The target was an MGS-like domain-containing protein.

Target sequence (residues cited without a prefix): MIAQKNIVLIAHESKKLELADFVNQHQEFFSQSLTVAWPSISEVLHQQAGIAISQQIPAATSGGYQTINSLVNSGNILAVIFLRDFLIPQPGQANEEALLRSCNINQVLLATNLPTAEAIVHYIKHLLEHQ

Starting antibody Fv (heavy chain H: and light chain L:, each numbered sequentially): VH: QVQLQQSGSELVRPGASVKLSCKASGYTFTDYLMHWVKQRPGQGLEWIGTINPGNGNPYYDEKFKNKATLTVDTSSSTAFMQLSSLTSEDSAVYFCTRTPILLKSSDAAPYWGQGTLVTVSA VL: QAVVTQESALTTSPGETVTLTCRSSTGAVGLVYSANWVQEKPDHFFTGLIGDTINRNPGVPARFSGSLIGHKAALTITGAQTEDESVYFCALQLLSVLVFGGGTKLTVL

Predicted starting complex, target first:
């Protein structure tokens, strides 16, 4: 079992450009981080933020949530940034709630909106840059 | 068996540049991060930077950001570190060492190169 | 940057159990950091012992083990031998960054 910590970057389809803009605003940090994303996010991060992710996982509809859940439960994830669209019904809500539950149980940093994502990035930068 | 074979010692003049190499064998080069580490006599270990061979992305400690340049050649399974504008403070032994990449690496076993001595002398 | 603290020196005797620890000023090992342990032998020869906090490297004697004690990484030598006398470094990893402790000089008398 590999215990190295990674950052998961995912979003609902309607939020993927917003996630890419956020990642681009922190481009130096994310380009040097260990990152995990599914294909639609990996593509938009490459195209819009110039970021090559460290590891791609299956699409949300092909077991992506289960893969992330497994990584969270095995201690491999430091933070999950999951920009959710709360205004559009989501057919995979049960899978999403299971992921959020796993993050809380395993004490993984979790952001489902941009202000919380900013706080997580700031916190991790502080850990790396401690005076 | 996993091996990190580093290039031979270097004797260089102040102001010059040097390029050190670290050739990996016995594992899939792009499945592991490669780190570079400095050790001066009587000093501890200093992390210089890390490169992900799969995407070529380097990350540097702030102290070394304008000193070191990390690259890889995946076709030869070799990592490189160029040190520029050398001074006597750069005289040290330099090591390469690996750590795993999630979902790519088969194990977490740490391996170190044998070190490359760099001596900067007028 | 984080400060990583190790005991500067420890003394033990052959056959005794000794534990070296490693902590960060900024976060818990296990939750934030993972730990690697490396042994420095004469002439700058480094041998990896433990990866990802608990995983013993192939060929490393079974008397070496890695663990967590509270928020610290621990390297335990169960039944220390005279050849275990050396300097042991801990490296804490956060994302792609390594931060080294100052090293522990272990003396086996």
């Amino acid at each position: 079992m590999i215990a190295q910590k990674n950052i998961v970057l995912i979003a609902h389809e309607s939020k993927k450009l917003e996630l890419a803009d956020f990642v681009n605003q922190h481009q130096e940090f994310f380009s040097q981080s260990l990152t995990v994303a599914w294909p639609s996010i990996s593509e938009v991060l490459h195209q819009q933020a110039g970021i090559a992710i460290s590891q791609q996982i299956p699409a949300a509809t092909s077991g992506g949530y289960q893969t992330i859940n497994s990584l969270v439960n095995s201690g491999n994830i430091l933070a999950v940034i999951f920009l959710r669209d709360f205004l559009i019904p989501q057919p995979g809500q049960a899978n999403e709630e299971a992921l959020l539950r796993s993050c809380n149980i395993n004490q993984v940093l979790l952001a489902t909106n941009l202000p919380t994502a900013e706080a997580i990035v700031h916190y991790i930068k502080h850990l790396l840059e401690h005076q | 068996q996993v091996q990190l074979q580093q290039s031979g010692s270097e004797l260089v003049r102040p102001g010059a540049s040097v390029k050190l190499s670290c050739k990996a064998s016995g594992y899939t080069f792009t499945d592991y991060l490669m780190h570079w580490v400095k050790q001066r006599p009587g000093q501890g270990l200093e992390w210089i930077g890390t490169i992900n061979p799969g995407n070529g992305n380097p990350y540097y400690d702030e102290k070394f950001k304008n000193k070191a340049t990390l690259t890889v050649d995946t076709s030869s399974s070799t990592a490189f570190m160029q040190l520029s504008s050398l001074t006597s403070e750069d005289s040290a032994v330099y090591f390469c060492t690996r750590t795993p990449i999630l979902l790519k690496s088969s194990d977490a076993a740490p391996y170190w190169g044998q070190g490359t001595l760099v001596t900067v002398s007028a | 940057q984080a400060v990583v603290t190790q005991e500067s020196a420890l003394t033990t005797s052959p056959g005794e159990t000794v534990t070296l620890t490693c902590r960060s000023s900024t976060g818990a090992v296990g939750l934030v950091y993972s730990a690697n342990w490396v042994q420095e032998k004469p002439d700058h020869f480094f041998t990896g012992l433990i990866g990802d906090t608990i995983n013993r490297n192939p060929g490393v004697p079974a008397r070496f083990s890695g663990s967590l004690i509270g928020h610290k990484a621990a390297l335990t030598i169960t039944g220390a031998q005279t050849e275990d006398e050396s300097v042991y470094f801990c490296a804490l990893q956060l994302l792609s960054v390594l931060v080294f402790g100052g090293g522990t000089k272990l003396t086996v008398l």

All structures and binding outcomes described here were predicted by computation, not measured.

## Mutant 1: L:97

V to K at position L:97 left predicted binding about the same, so the starting design remained the reference. Valine had packed against target L128. Lysine kept that contact, probably through its aliphatic stem, and added a hydrogen bond to the L128 backbone, with no net benefit.

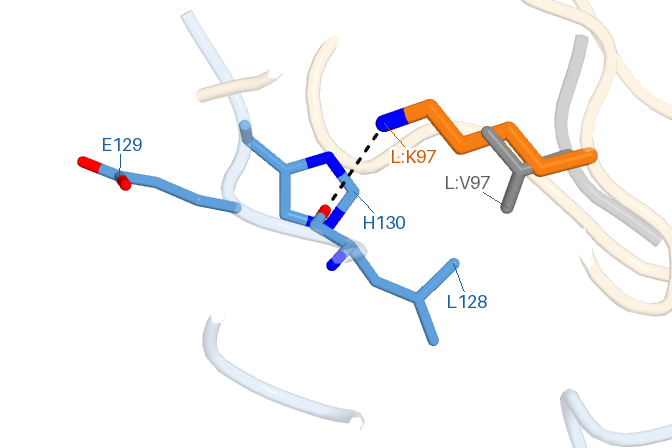
V to K at position L:97, with the old side chain in gray, the new one in orange and target L128, E129 and H130 in blue. Only one of the repeated predictions is pictured each time, with dashes for its possible hydrogen bonds; some don't hold up in repeat predictions, and the text doesn't count them.

## Mutant 2: L:32

The calculation was indifferent to V to E at position L:32, which was not kept. Valine had only grazed the target, whereas glutamate lay against L78 and L127 and hydrogen-bonded to Y123. The cost of placing a charge beside leucines may have offset these gains.

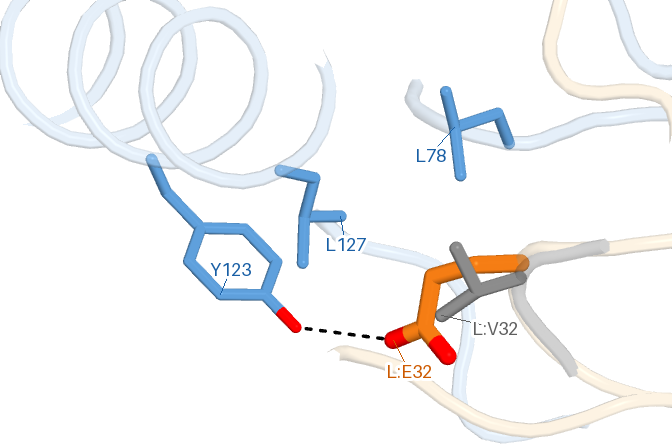
V to E at position L:32, with target L78, Y123 and L127.

## Mutant 3: H:107

D to F at position H:107 was neither favored nor disfavored, and the reference stood. The aspartate had brushed target I2, and phenylalanine found no lasting partner. Contacts around target I2, A3 and Q4 were rearranged to no overall effect.

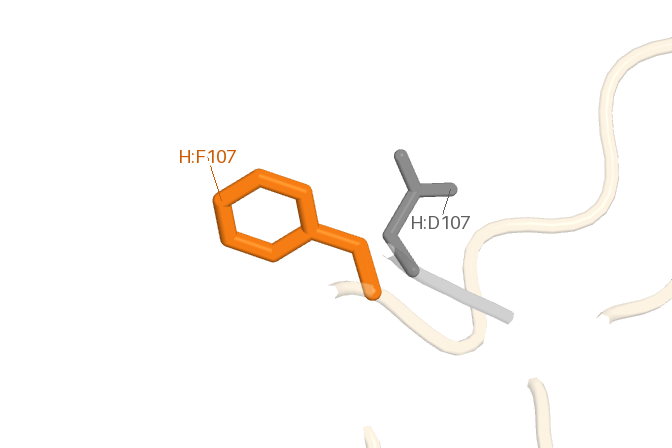
D to F at position H:107, with no target residue near enough to be drawn.

## Mutant 4: L:33

Y to F at position L:33 was predicted to boost binding, and this mutant became the reference. Both rings made only marginal contact with target L127. Elsewhere in CDR-L1, L:T26 gained a hydrogen bond to the L127 backbone and L:V32 settled against L78, suggesting that removing the hydroxyl helped indirectly, by reseating the loop.

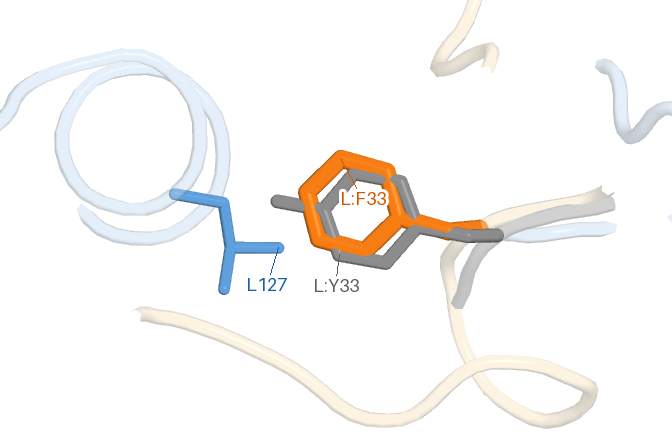
Y to F at position L:33, beside target L127.

## Mutant 5: H:101 and L:52

I to N at position H:101, combined with D to Y at position L:52, was disfavored and discarded. H:101 traded a faint contact with target Q4 for one with Q55. The tyrosine kept the aspartate's packing against A3, reached I2 and hydrogen-bonded to the G75 backbone. These added contacts did not explain the decline, and neither mutation was tested alone.

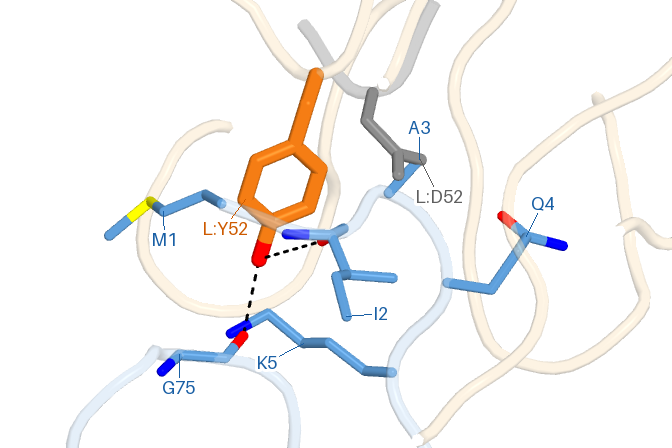
D to Y at position L:52, with target M1 through K5 and G75.

## Mutant 6: L:34

S to T at position L:34 was predicted to diminish binding, leaving the reference unchanged. Serine had lightly touched target A3 and Q4, and threonine, larger by a methyl group, packed against A3. The contacts offered no clear reason for the loss.

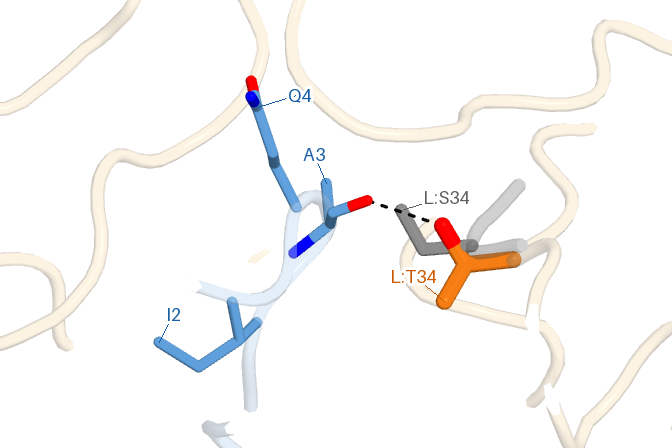
S to T at position L:34, with target I2, A3 and Q4.

## Mutant 7: L:94

The calculation strongly disfavored L to F at position L:94, and it was dropped. This CDR-L3 leucine had nestled against target L78, L127 and L128. Phenylalanine reached I124 but lost L127, while L:T26, L:V32 and L:V97 each lost packing against the same leucine patch. The bulky ring probably displaced its neighbors.

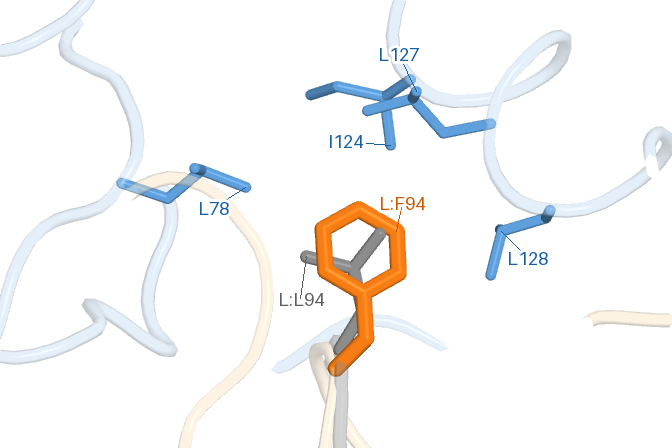
L to F at position L:94, with target L78, I124, L127 and L128.

## Mutant 8: L:32

V to P at position L:32 diminished predicted binding and was not retained. In the reference, valine bridged target L78 and L127, but proline held only L127. Its ring, which restricts the backbone, may have kept the loop from reaching across this nonpolar surface.

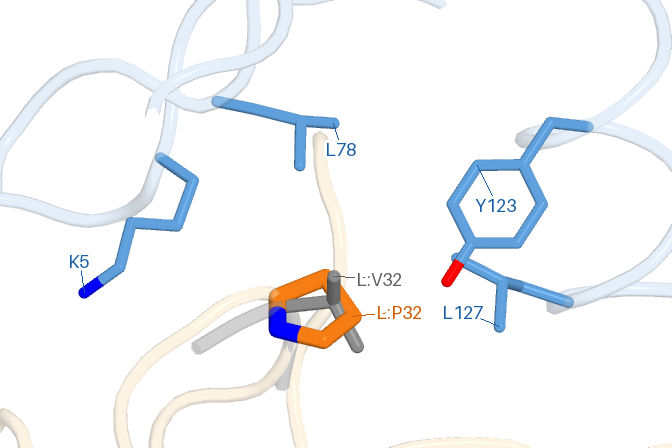
V to P at position L:32, with target K5, L78, Y123 and L127.

## Mutant 9: H:102 and H:103

L to I at position H:102 and L to T at position H:103 were together favored by the calculation, giving a new reference. Isoleucine kept the contacts with target L71 and N76 and exchanged N6 for Q55. H:103 left Q55 and L71 to rest against M1, and its backbone hydrogen-bonded to N76. New backbone hydrogen bonds also linked H:I101 to N6, and L:G30 and L:L31 to Q4. The two β-branched residues may have reshaped CDR-H3 to suit the target's N-terminal segment, though their contributions were not separated.

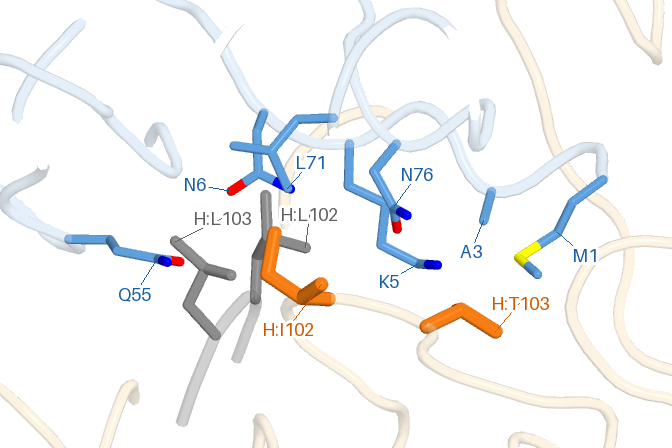
L to I at position H:102 and L to T at position H:103, with target residues including M1, N6, Q55, L71 and N76.

## Mutant 10: H:55 and L:30

Pairing N to K at position H:55 with G to A at position L:30 was predicted to diminish binding, and neither was kept. Lysine replaced the asparagine's hydrogen bond to the target A52 backbone with one to the I53 backbone, and leaned on S54. Alanine lost the glycine's backbone bond to Q4, a plausible cause, although either mutation could have been responsible.

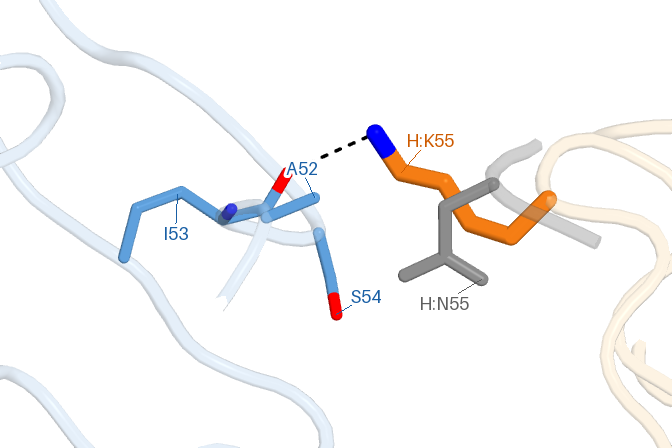
N to K at position H:55, with target A52, I53 and S54.

## Mutant 11: H:103

T to I at position H:103 was disfavored, so threonine stayed. Isoleucine preserved the backbone bond to target N76 but packed against A3 and Q4 instead of M1. The bonds from L:G30 and L:L31 to Q4 disappeared, as did a salt bridge between L:D52 and K5. The larger, nonpolar side chain apparently disturbed the target's N-terminal segment.

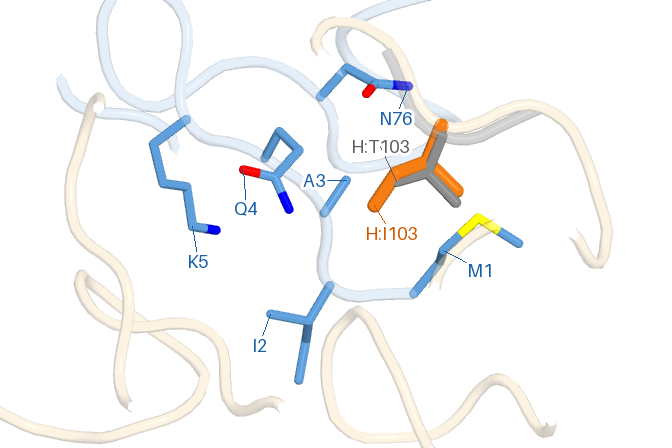
T to I at position H:103, with target M1 through K5 and N76.

## Mutant 12: L:94

L to F at position L:94, repeated on the newer reference, was predicted to diminish binding sharply and was again dropped. The ring gained target I124 at the expense of L78 and L127. The binder shifted, and the CDR-L1 backbone bonds to Q4 were lost, reinforcing the inference that this patch fitted leucine better than an aromatic ring.

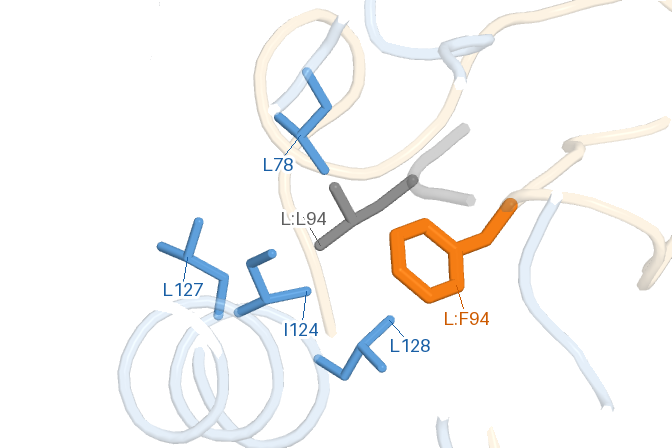
L to F at position L:94, among target L78, I124, L127 and L128.

## Mutant 13: H:59 and L:95

Y to K at position H:59 together with L to W at position L:95 was strongly disfavored and set aside. Lysine preserved the tyrosine's hydrogen bond and packing with target Q32. Tryptophan kept the leucine's partners, I7, F29, L78 and I124, and added K5, S33, L34 and L128. However, the binder moved, and CDR-L1 lost hydrogen bonds to Q4 and L127. Crowding by tryptophan was a likely cause, but it was not tested alone.

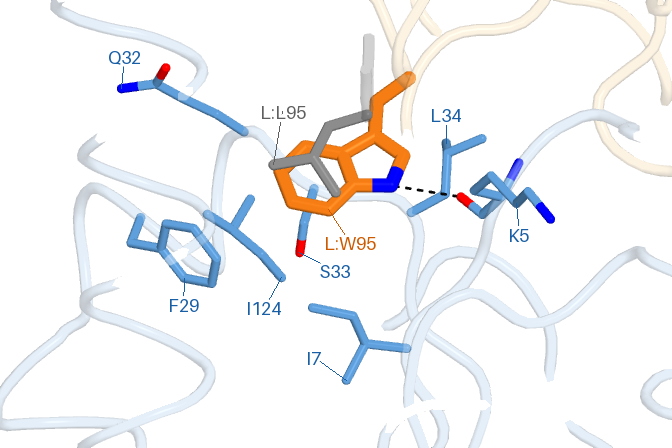
L to W at position L:95, with target K5, I7, F29, Q32, S33, L34 and I124.

## Mutant 14: L:33

Predicted binding diminished with F to H at position L:33, so phenylalanine was retained. Neither ring made more than glancing contact with the target, but L:T26 lost its bond to the L127 backbone and L:V32 lost contact with Y123. As with tyrosine, a more polar ring seemed to support CDR-L1 less well.

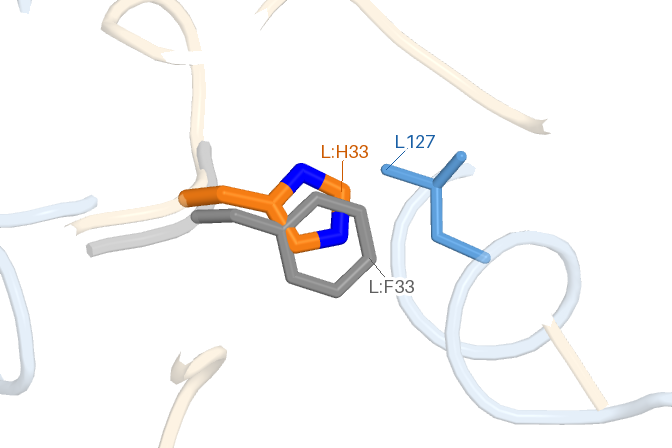
F to H at position L:33, beside target L127.

## Mutant 15: L:34

S to T at position L:34, retried on the current reference, was predicted to boost binding and was carried forward. Serine had only skimmed target I2 and K5, whereas threonine packed against both I2 and A3, and L:T26 gained contact with target H130. This design differed from the disfavored mutant 6 only at H:102 and H:103, so that pair may have brought I2 within the threonine's reach.

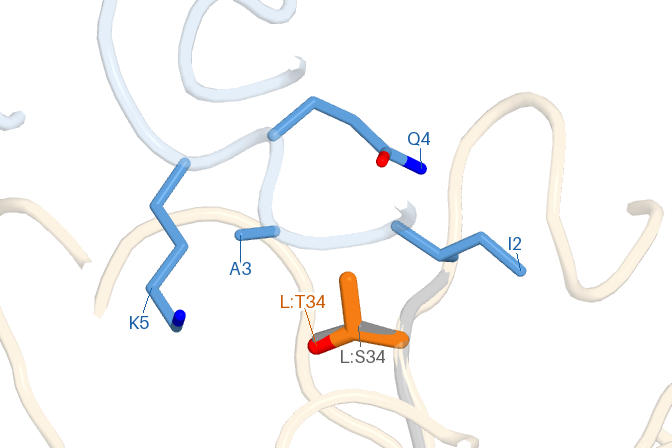
S to T at position L:34, with target I2, A3, Q4 and K5.

## Mutant 16: L:32 and L:94

V to L at position L:32 with L to D at position L:94 was heavily disfavored by the calculation and was not adopted. Leucine at L:32 kept the valine's contacts with target L78 and L127. Aspartate held none of L:94's contacts with L78, I124, L127 and L128, and the binder docked differently. A charge facing this hydrophobic patch was the probable cause, although the two mutations were not separated.

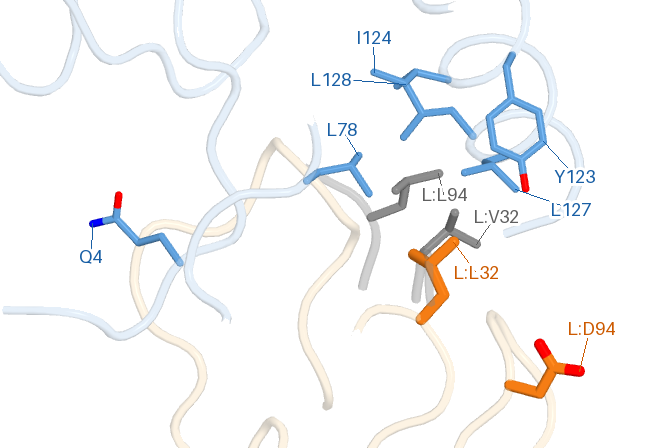
V to L at position L:32 and L to D at position L:94, with target Q4, L78, Y123, I124, L127 and L128.

## Final design

Mutant 15 was the best design, and the calculation strongly favored it over the start. It carried Y to F at position L:33, S to T at position L:34, L to I at position H:102 and L to T at position H:103.

Final sequence: VH: QVQLQQSGSELVRPGASVKLSCKASGYTFTDYLMHWVKQRPGQGLEWIGTINPGNGNPYYDEKFKNKATLTVDTSSSTAFMQLSSLTSEDSAVYFCTRTPIITKSSDAAPYWGQGTLVTVSA VL: QAVVTQESALTTSPGETVTLTCRSSTGAVGLVFTANWVQEKPDHFFTGLIGDTINRNPGVPARFSGSLIGHKAALTITGAQTEDESVYFCALQLLSVLVFGGGTKLTVL

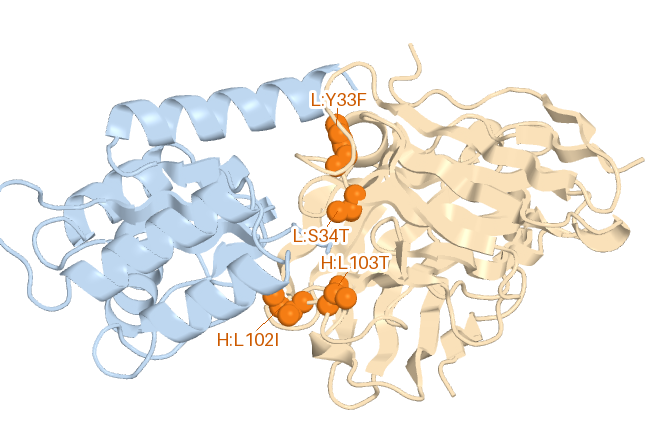
The final complex, with the target in pale blue, the binder in pale orange and the mutated side chains as orange spheres.

## What the predictions favored

The predictions favored medium-sized aliphatic residues on the target's hydrophobic surface: leucine at L:94 against L78, I124, L127 and L128, and leucine at L:95 against I7, F29 and L78. Beside them, L:32 accepted valine or glutamate, and phenylalanine was the preferred ring at L:33.

The target's N-terminal segment was held by backbone hydrogen bonds from CDR-H3 and CDR-L1 and by the salt bridge from L:D52 to K5. Here the calculation preferred isoleucine at H:102 paired with threonine at H:103, and threonine at L:34 only once that pair was present.

The largest predicted losses came with phenylalanine at L:94 and with double mutants placing aspartate there or tryptophan at L:95. Proline at L:32, histidine at L:33 and isoleucine at H:103 were also disfavored. Overall, the predictions favored side chains that preserved their neighbors' contacts over bulkier ones that gained contacts at those neighbors' expense.